Student: What surface of the target does this minibinder cover?

Tutor: Mostly a face of beta strands and the neighbouring loops on a DUF4136 domain-containing protein from Bacteroidota. The binder lays its first and third helices against it.

Student: Here is the target: MKRKARGVLFILFLALTACQSTPSKKYISIPSLIQEQVADVDSSLYAITKYVFQGTDTLPSDTIYIPREAFKKAAAEFLSILDLSVPSNAKRFTEQNRYDPLLERVILTYTPIKPNEEDWQKQEVMVRPDPATGDKVTTILASKVQHNRDGLLQVELLWLFDRSFQVTQTTQAPGKEPLIITYKVIWNDHSS

And the starting binder: MSEEIIKILRALYRIAIEIKERNEDGDEEILEKIKELAKALREKMSGDDKEAITIYQRLITLLN

Structure prediction before any mutation:
């Protein structure tokens, strides 16, 4: 009755607790994926280059070499993406899944249930399924809209895993033409 | 007109993202053709086509 009986009772309690677990929404944590990318760059020997584009210019107005220790700061907007793996955040968004058979990618799209109550309007994750190695995230796309006293700010975030990211910022002041600024950060892109 | 341009640009942007991600030999020719088409569409935009211009900028910077 002593230790052996208590051991059997403990196993029964663990089983009951496991059986009583309530399933919850489990969405992908984009900030965690970006933190892993930042860590990989931080431990690499990659040269990091930032290009700045004004308006619709096809040539950059500025080229900036980023020291490795500043890469996390350069990625800050991606690290600020709302973490949908947190249950209180997840319940405010819906998930839609689709498969693109031409590119062999699963695309997960997260949109707010109440768009007027959220800055983040879209978070999208592209996943390459691989039965041998497991699924791999290849692309993050996110968009944010904010209203402030200076007008409307729209931000589009694109991360190509292990290669580059870009951010497009559009500022629309009342009665003025929109200001568009795009920056692109590359550390591993064979085509550039 | 601008609605049709926006549809084409969104499709090109999606295709360009996926081609850049897969990063295969020969893709440079496809990406250059996408860039040429985007520039041709840019010439058809008016200054008031804010959404089209924004998508164009995202696409052209991705391709550059």
């Amino acid at each position: 009755m002593k230790r052996k009986a208590r051991g059997v009772l403990f196993i029964l309690f663990l089983a009951l607790t496991a059986c009583q677990s309530t399933p919850s929404k489990k969405y992908i944590s984009i900030p965690s994926l970006i933190q892993e990318q930042v860590a990989d760059v931080d431990s690499s020997l990659y040269a990091i280059t930032k290009y700045v584009f004004q308006g619709t210019d096809t040539l950059p107005s500025d080229t900036i070499y980023i020291p490795r220790e500043a890469f996390k700061k350069a990625a800050a907007e991606f690290l600020s993406i709302l973490d949908l793996s947190v249950p209180s955040n997840a319940k405010r968004f819906t998930e839609q899944n689709r498969y693109d058979p031409l590119l062999e990618r699963v695309i997960l799209t997260y949109t707010p249930i109440k768009p007027n109550e959220e800055d983040w309007q879209k978070q999208e994750v592209m996943v390459r399924p691989d039965p041998a190695t497991g699924d791999k995230v290849t692309t993050i796309l996110a968009s944010k809209v904010q209203h402030n006293r200076d007008g409307l700010l729209q931000v589009e975030l694109l991360w190509l895993f292990d290669r580059s990211f870009q951010v497009t910022q559009t500022t629309q002041a009342p009665g003025k033409e929109p200001l568009i600024i795009t920056y692109k950060v590359i550390w591993n892109d064979h085509s550039s | 007109m601008s609605e049709e341009i926006i549809k084409i640009l969104r499709a090109l942007y999606r295709i360009a993202i996926e081609i850049k991600e897969r990063n295969e030999d020969g893709d440079e020719e496809i990406l250059e053709k996408i860039k040429e088409l985007a520039k041709a569409l840019r010439e058809k935009m008016s200054g008031d086509d804010k959404e089209a211009i924004t998508i164009y900028q995202r696409l052209i910077t991705l391709l550059n």

How are substitutions in the binder judged?

Tutor: Each candidate is compared with the template, the best design so far. All structures and binding effects are computed, not measured.

Student: Binder K50, in helix 3, hydrogen-bonds to target Q172 and touches P178. What does K50R do?

Tutor: Predicted binding improves greatly, and this becomes the template. Arginine keeps those partners, reaches target L152 and T170, and hydrogen-bonds to Q154. Its broad guanidinium group probably bridges more of the sheet.

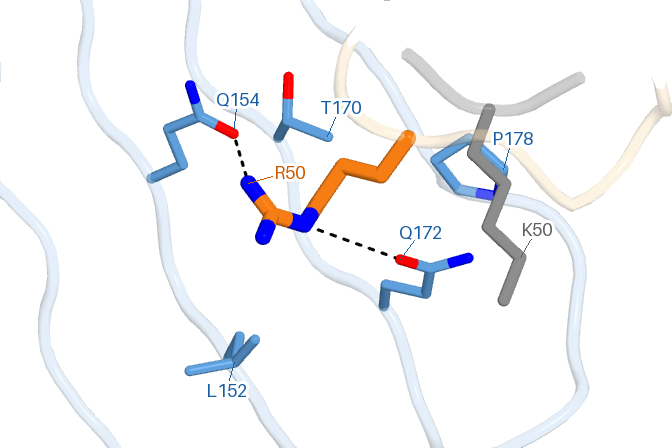
K50R near target L152, Q154, T170, Q172 and P178, with the old side chain gray, the new one orange and target residues blue. Throughout, dashed lines are the polar contacts of just the one model drawn; the discussion ignores those that don't recur across predictions.

Student: Binder L62, late in helix 3, rests on target L158 and bonds to Q166 through its backbone. Is L62Q stronger or weaker?

Tutor: Far weaker in the prediction. The variant has no reliable placement on the target, so its contacts cannot tell us why.

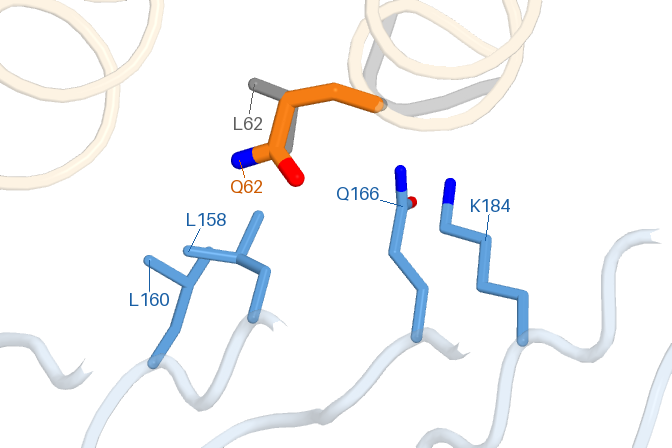
L62Q laid onto the earlier pose, near target L158, L160, Q166 and K184.

Student: Binder R50 spans target L152, Q154, T170, Q172 and P178. Is R50F harmful or helpful?

Tutor: Harmful, as modelled. Phenylalanine touches only Q172 and P178. Bulk apparently cannot replace arginine's reach and hydrogen bonds.

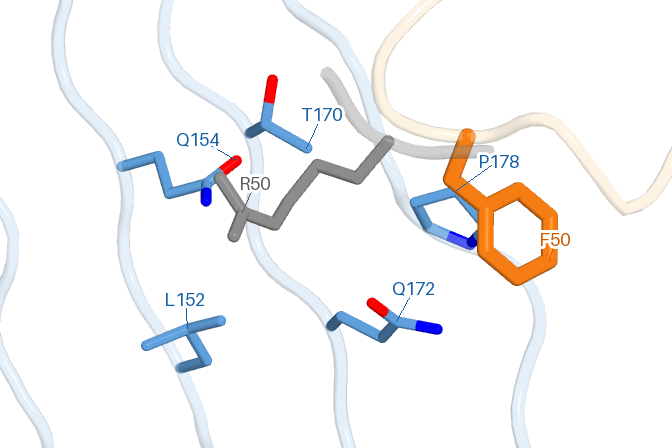
R50F near target L152, Q154, T170, Q172 and P178.

Student: Binder K20, in helix 1, bonds through its backbone to target R163. Is K20N an improvement or a regression?

Tutor: A predicted regression. Asparagine adds a side-chain hydrogen bond to R163, but binder R50 and N64 lose bonds to target Q172 and K184. Those distant losses may outweigh the gain.

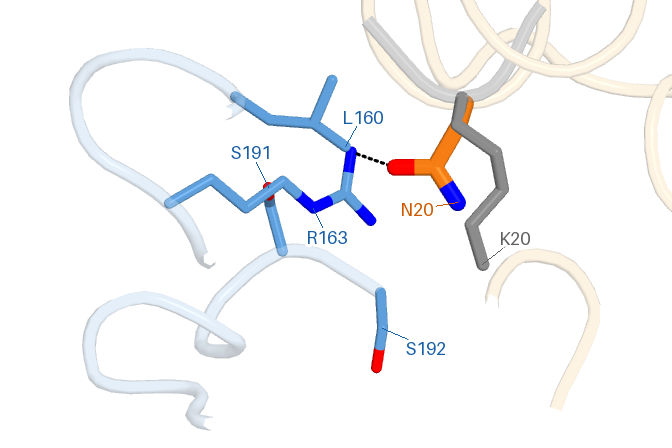
K20N near target L160, R163 and S191.

Student: Binder E18, in helix 1, touches target L103 and forms a salt bridge with R105. Does E18V cost us anything?

Tutor: No, it brings a large predicted gain and becomes the template. Valine lies against both L103 and R105. A nonpolar group probably suits that leucine and the arginine's hydrocarbon stem better than a carboxylate does.

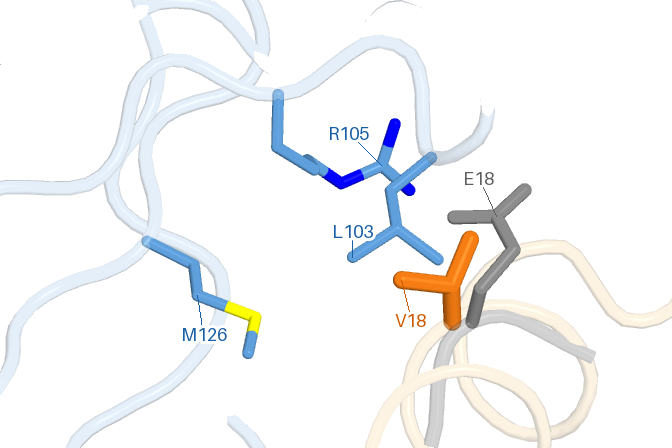
E18V near target L103, R105 and M126.

Student: Binder E28, in helix 2, has no lasting target contact. Is the binder improved by E28K?

Tutor: It appears not; predicted binding barely changes. Lysine finds no partner either, which would explain why reversing the charge matters little.

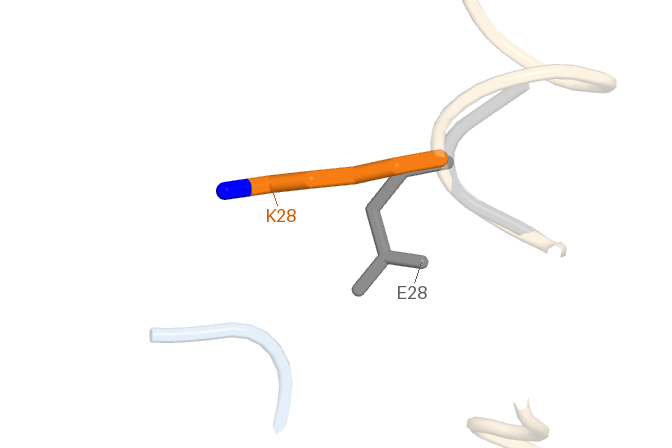
E28K, with no target residue close enough to draw.

Student: In binder helix 1, R14 pairs with target E124, V18 touches L103 and R105, and E21 pairs with R105 and R128. What is the effect of R14V/V18I/E21L?

Tutor: Predicted binding suffers. V14 meets target L103 and M126, I18 keeps valine's partners, and L21 leans on R163. The lost salt bridges may be responsible, but no single substitution can be blamed.

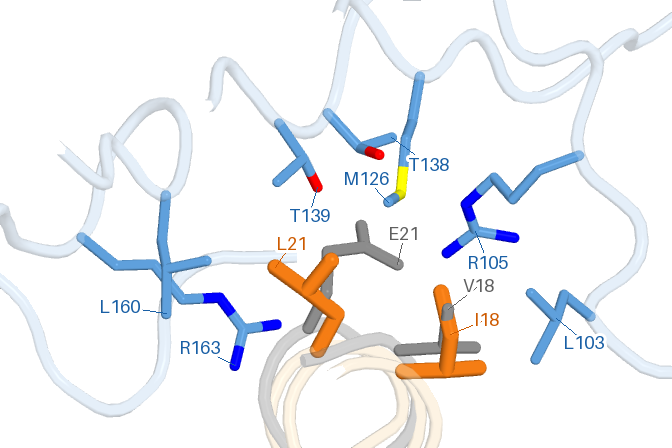
E21L and V18I near target L103, R105, T138 and R163.

Student: Binder Y13 touches target L141 and L158, K20 bonds to R163 and sits near K184, and E21 has those salt bridges. Is Y13F/K20I/E21Q stronger or weaker?

Tutor: Stronger, by prediction, and all three enter the template. F13 keeps both leucines, I20 rests against R163, and Q21 hydrogen-bonds to R105, T139 and the backbone of T138. Removing a positive charge near K184 while keeping polar bonds at binder position 21 may help, though the credit cannot be divided.

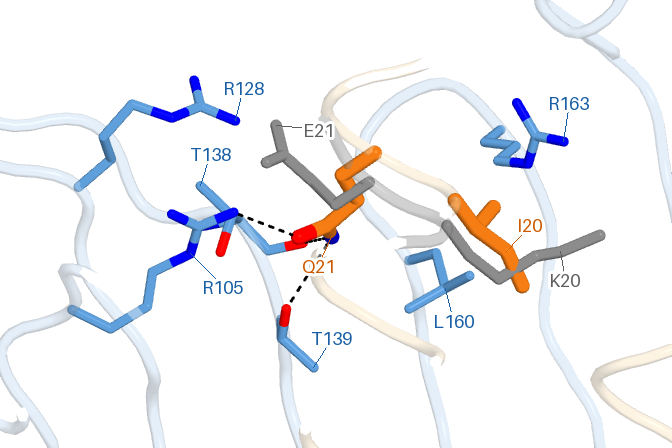
E21Q and K20I near target R105, T138, T139 and R163.

Student: Binder I53, in helix 3, touches target I180. Is I53W harmful or helpful?

Tutor: Neither; it is predicted to be roughly neutral. Tryptophan trades I180 for target T56 and P178, while binder Y56 loses its contact with target T56. The changes seem to cancel.

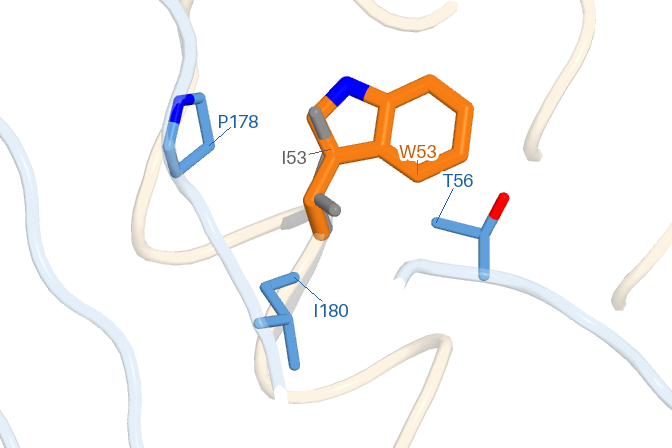
I53W near target T56, P178 and I180.

Student: Binder V18 lies by target L103 and R105, Q21 bonds to R105, T138 and T139, and R50 reaches from L152 to P178. Is V18K/Q21E/R50K an improvement or a regression?

Tutor: A large predicted regression. K18 and E21 form salt bridges, to target E104 and to R105 and R128 respectively, but E21 loses the threonine bonds and K50 retains only Q172 and P178. Undoing the favourable K50R plausibly contributes, although the other substitutions may too.

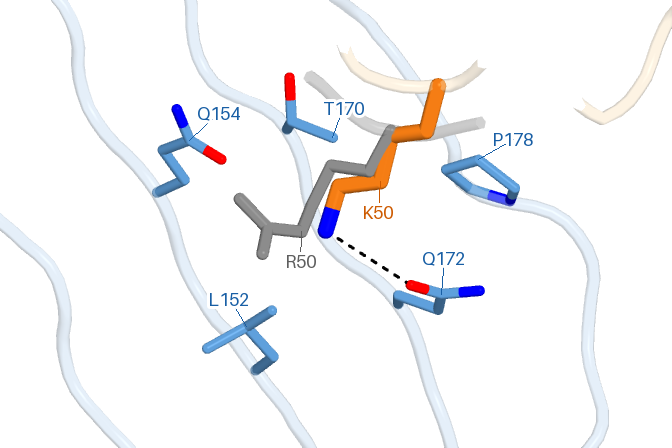
R50K near target L152, Q154, T170, Q172 and P178.

Student: Binder I53 still meets target I180. Does I53V cost us anything?

Tutor: No, predicted binding holds. Valine still reaches I180, so the extra carbon seems dispensable.

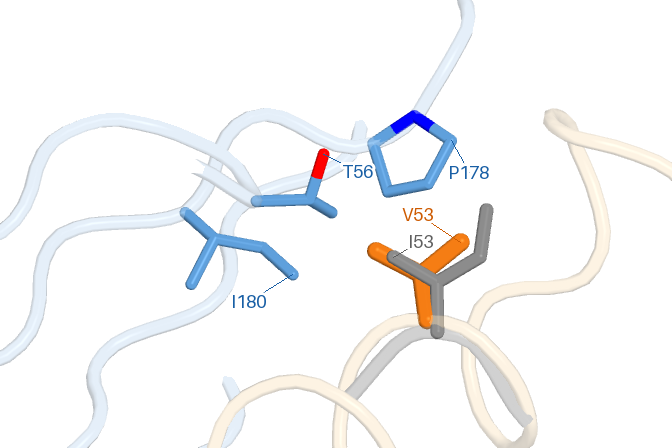
I53V near target T56, P178 and I180.

Student: Binder R14 contacts target E124, L103 and M126, near positive R98 and K122. The backbone of loop residue D48 bonds to target Q172, and that of L62 to Q166 and K184. Is the binder improved by R14L/D48Y/L62E?

Tutor: It appears not; predicted binding is about the same. L14 keeps only L103, Y48 adds target K176 and E177, and E62 touches L158 and hydrogen-bonds to Q166. Gains may mask losses. Still, a polar residue is tolerated at binder position 62 here, so polarity alone is unlikely to explain L62Q.

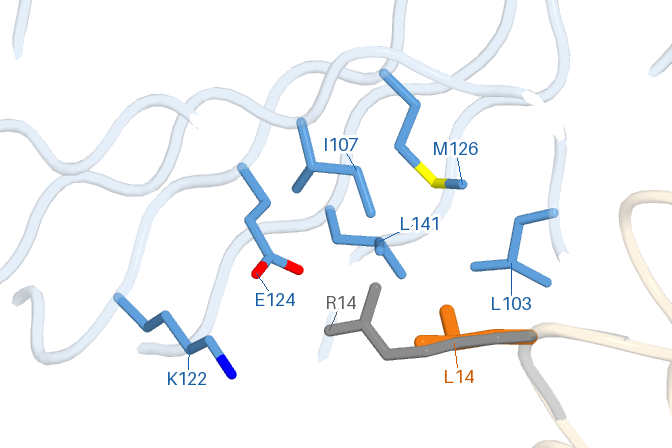
R14L near target L103, K122, E124 and M126.

Student: With binder D48 bonded to target Q172, what does D48N do?

Tutor: Predicted binding is essentially unaltered. The bond survives, presumably because it comes from the binder's backbone.

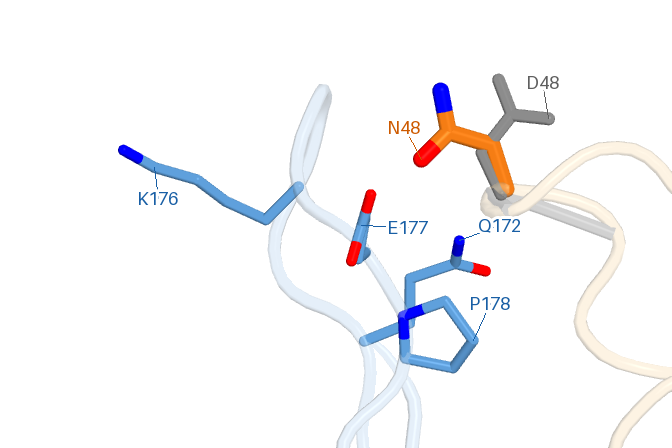
D48N near target Q172, K176, E177 and P178.

Student: Binder R58, in helix 3, lies against target E156 and T168, with a salt bridge to E156. Is R58Q stronger or weaker?

Tutor: Neither; it is expected to bind equivalently. Glutamine keeps the packing and a backbone bond to target Q166, suggesting the salt bridge adds little.

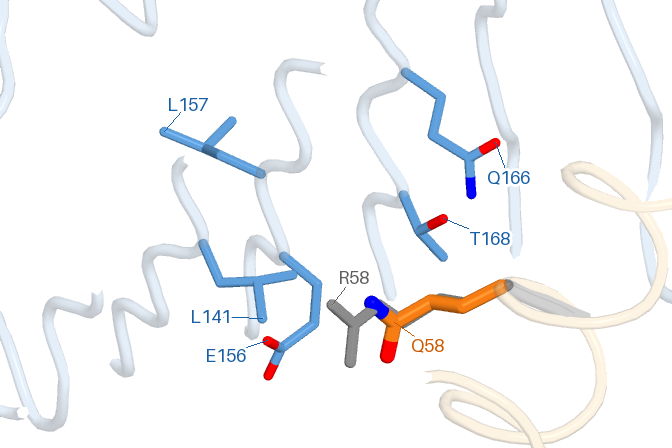
R58Q near target E156, Q166 and T168.

Student: Binder F13 sits on target L141 and L158, K39 in helix 2 grazes T58, and loop residue G47 grazes E177 and P178. Is F13Y/K39L/G47W harmful or helpful?

Tutor: Roughly neutral, as computed. Y13 keeps both leucines, L39 has no stable partner, and W47 meets target K176 and E177. Either ring seems to fit position 13, and the added loop contact brings no evident net gain.

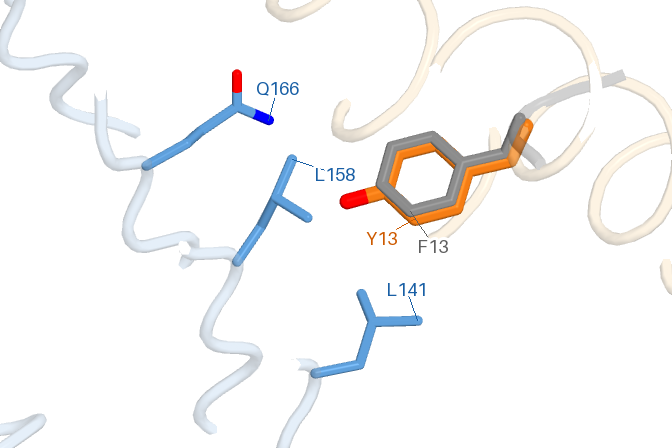
F13Y near target L141, L158 and Q166.

Student: Binder R58 still pairs with target E156. Is R58E an improvement or a regression?

Tutor: Neither; it is predicted to perform on par. Glutamate puts like charges close together, yet keeps the contacts with target E156, T168 and Q166. As with glutamine, packing and the backbone bond seem to matter more than charge.

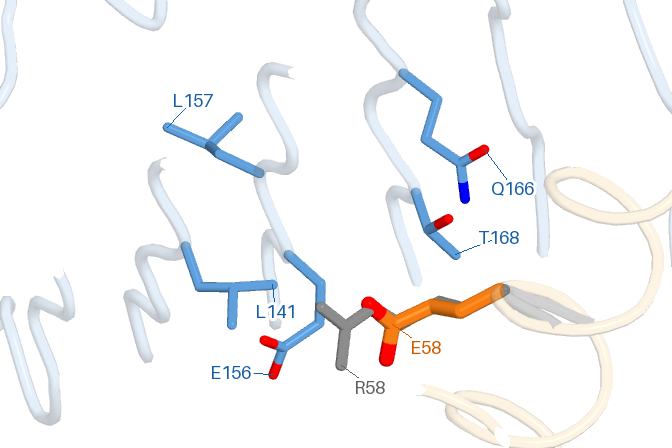
R58E near target E156, Q166 and T168.

Student: Binder T54, in helix 3, hydrogen-bonds to target T170. Does T54I cost us anything?

Tutor: No, predicted binding holds. Isoleucine leans against T170 instead. Binder D48 and R50 lose bonds to target Q172 and Q154, while binder Q57 gains one to the backbone of target G55, perhaps offsetting them.

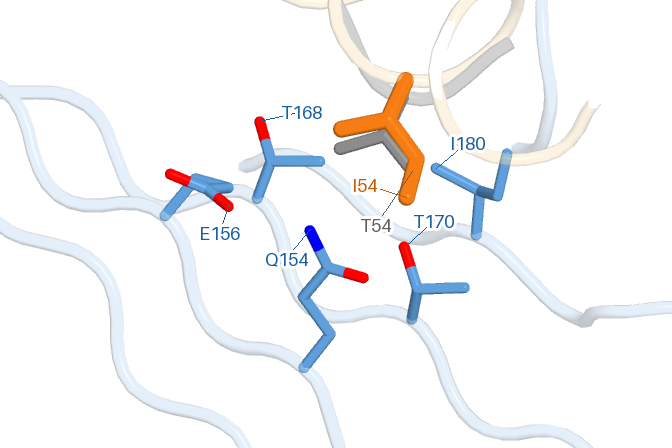
T54I near target Q154, T168 and T170.

Student: Which design is best overall?

Tutor: The template carrying Y13F/E18V/K20I/E21Q/K50R. It has a confidently modelled interface and is predicted to bind far better than the start. Its sequence is: MSEEIIKILRALFRIAIVIIQRNEDGDEEILEKIKELAKALREKMSGDDREAITIYQRLITLLN

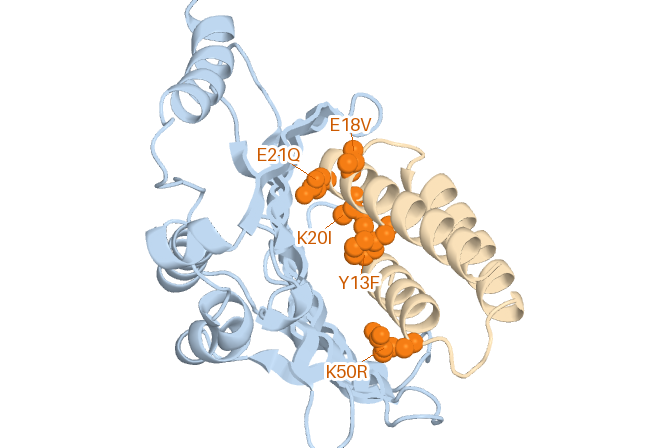
The final complex, with the target pale blue, the binder pale orange and side chains that differ from the start as orange spheres.

Student: So what does this target want from a binder?

Tutor: The predictions most clearly favour arginine at binder position 50, spanning target L152, Q154, T170, Q172 and P178, and valine at 18, against target L103 and R105. As a set, they also favour phenylalanine at 13 over target L141 and L158, isoleucine at 20 against R163, and glutamine at 21 bonding to R105, T138 and T139. Binder I17 and T61 sit against the sheet too, but were never varied.

Binder positions 28, 48, 53, 54 and 58 tolerate the substitutions tried. The predictions argue against lysine or phenylalanine at 50, glutamate at 18, asparagine at 20 and glutamine at 62. Overall, they favour close packing and well-placed hydrogen bonds over simply adding salt bridges.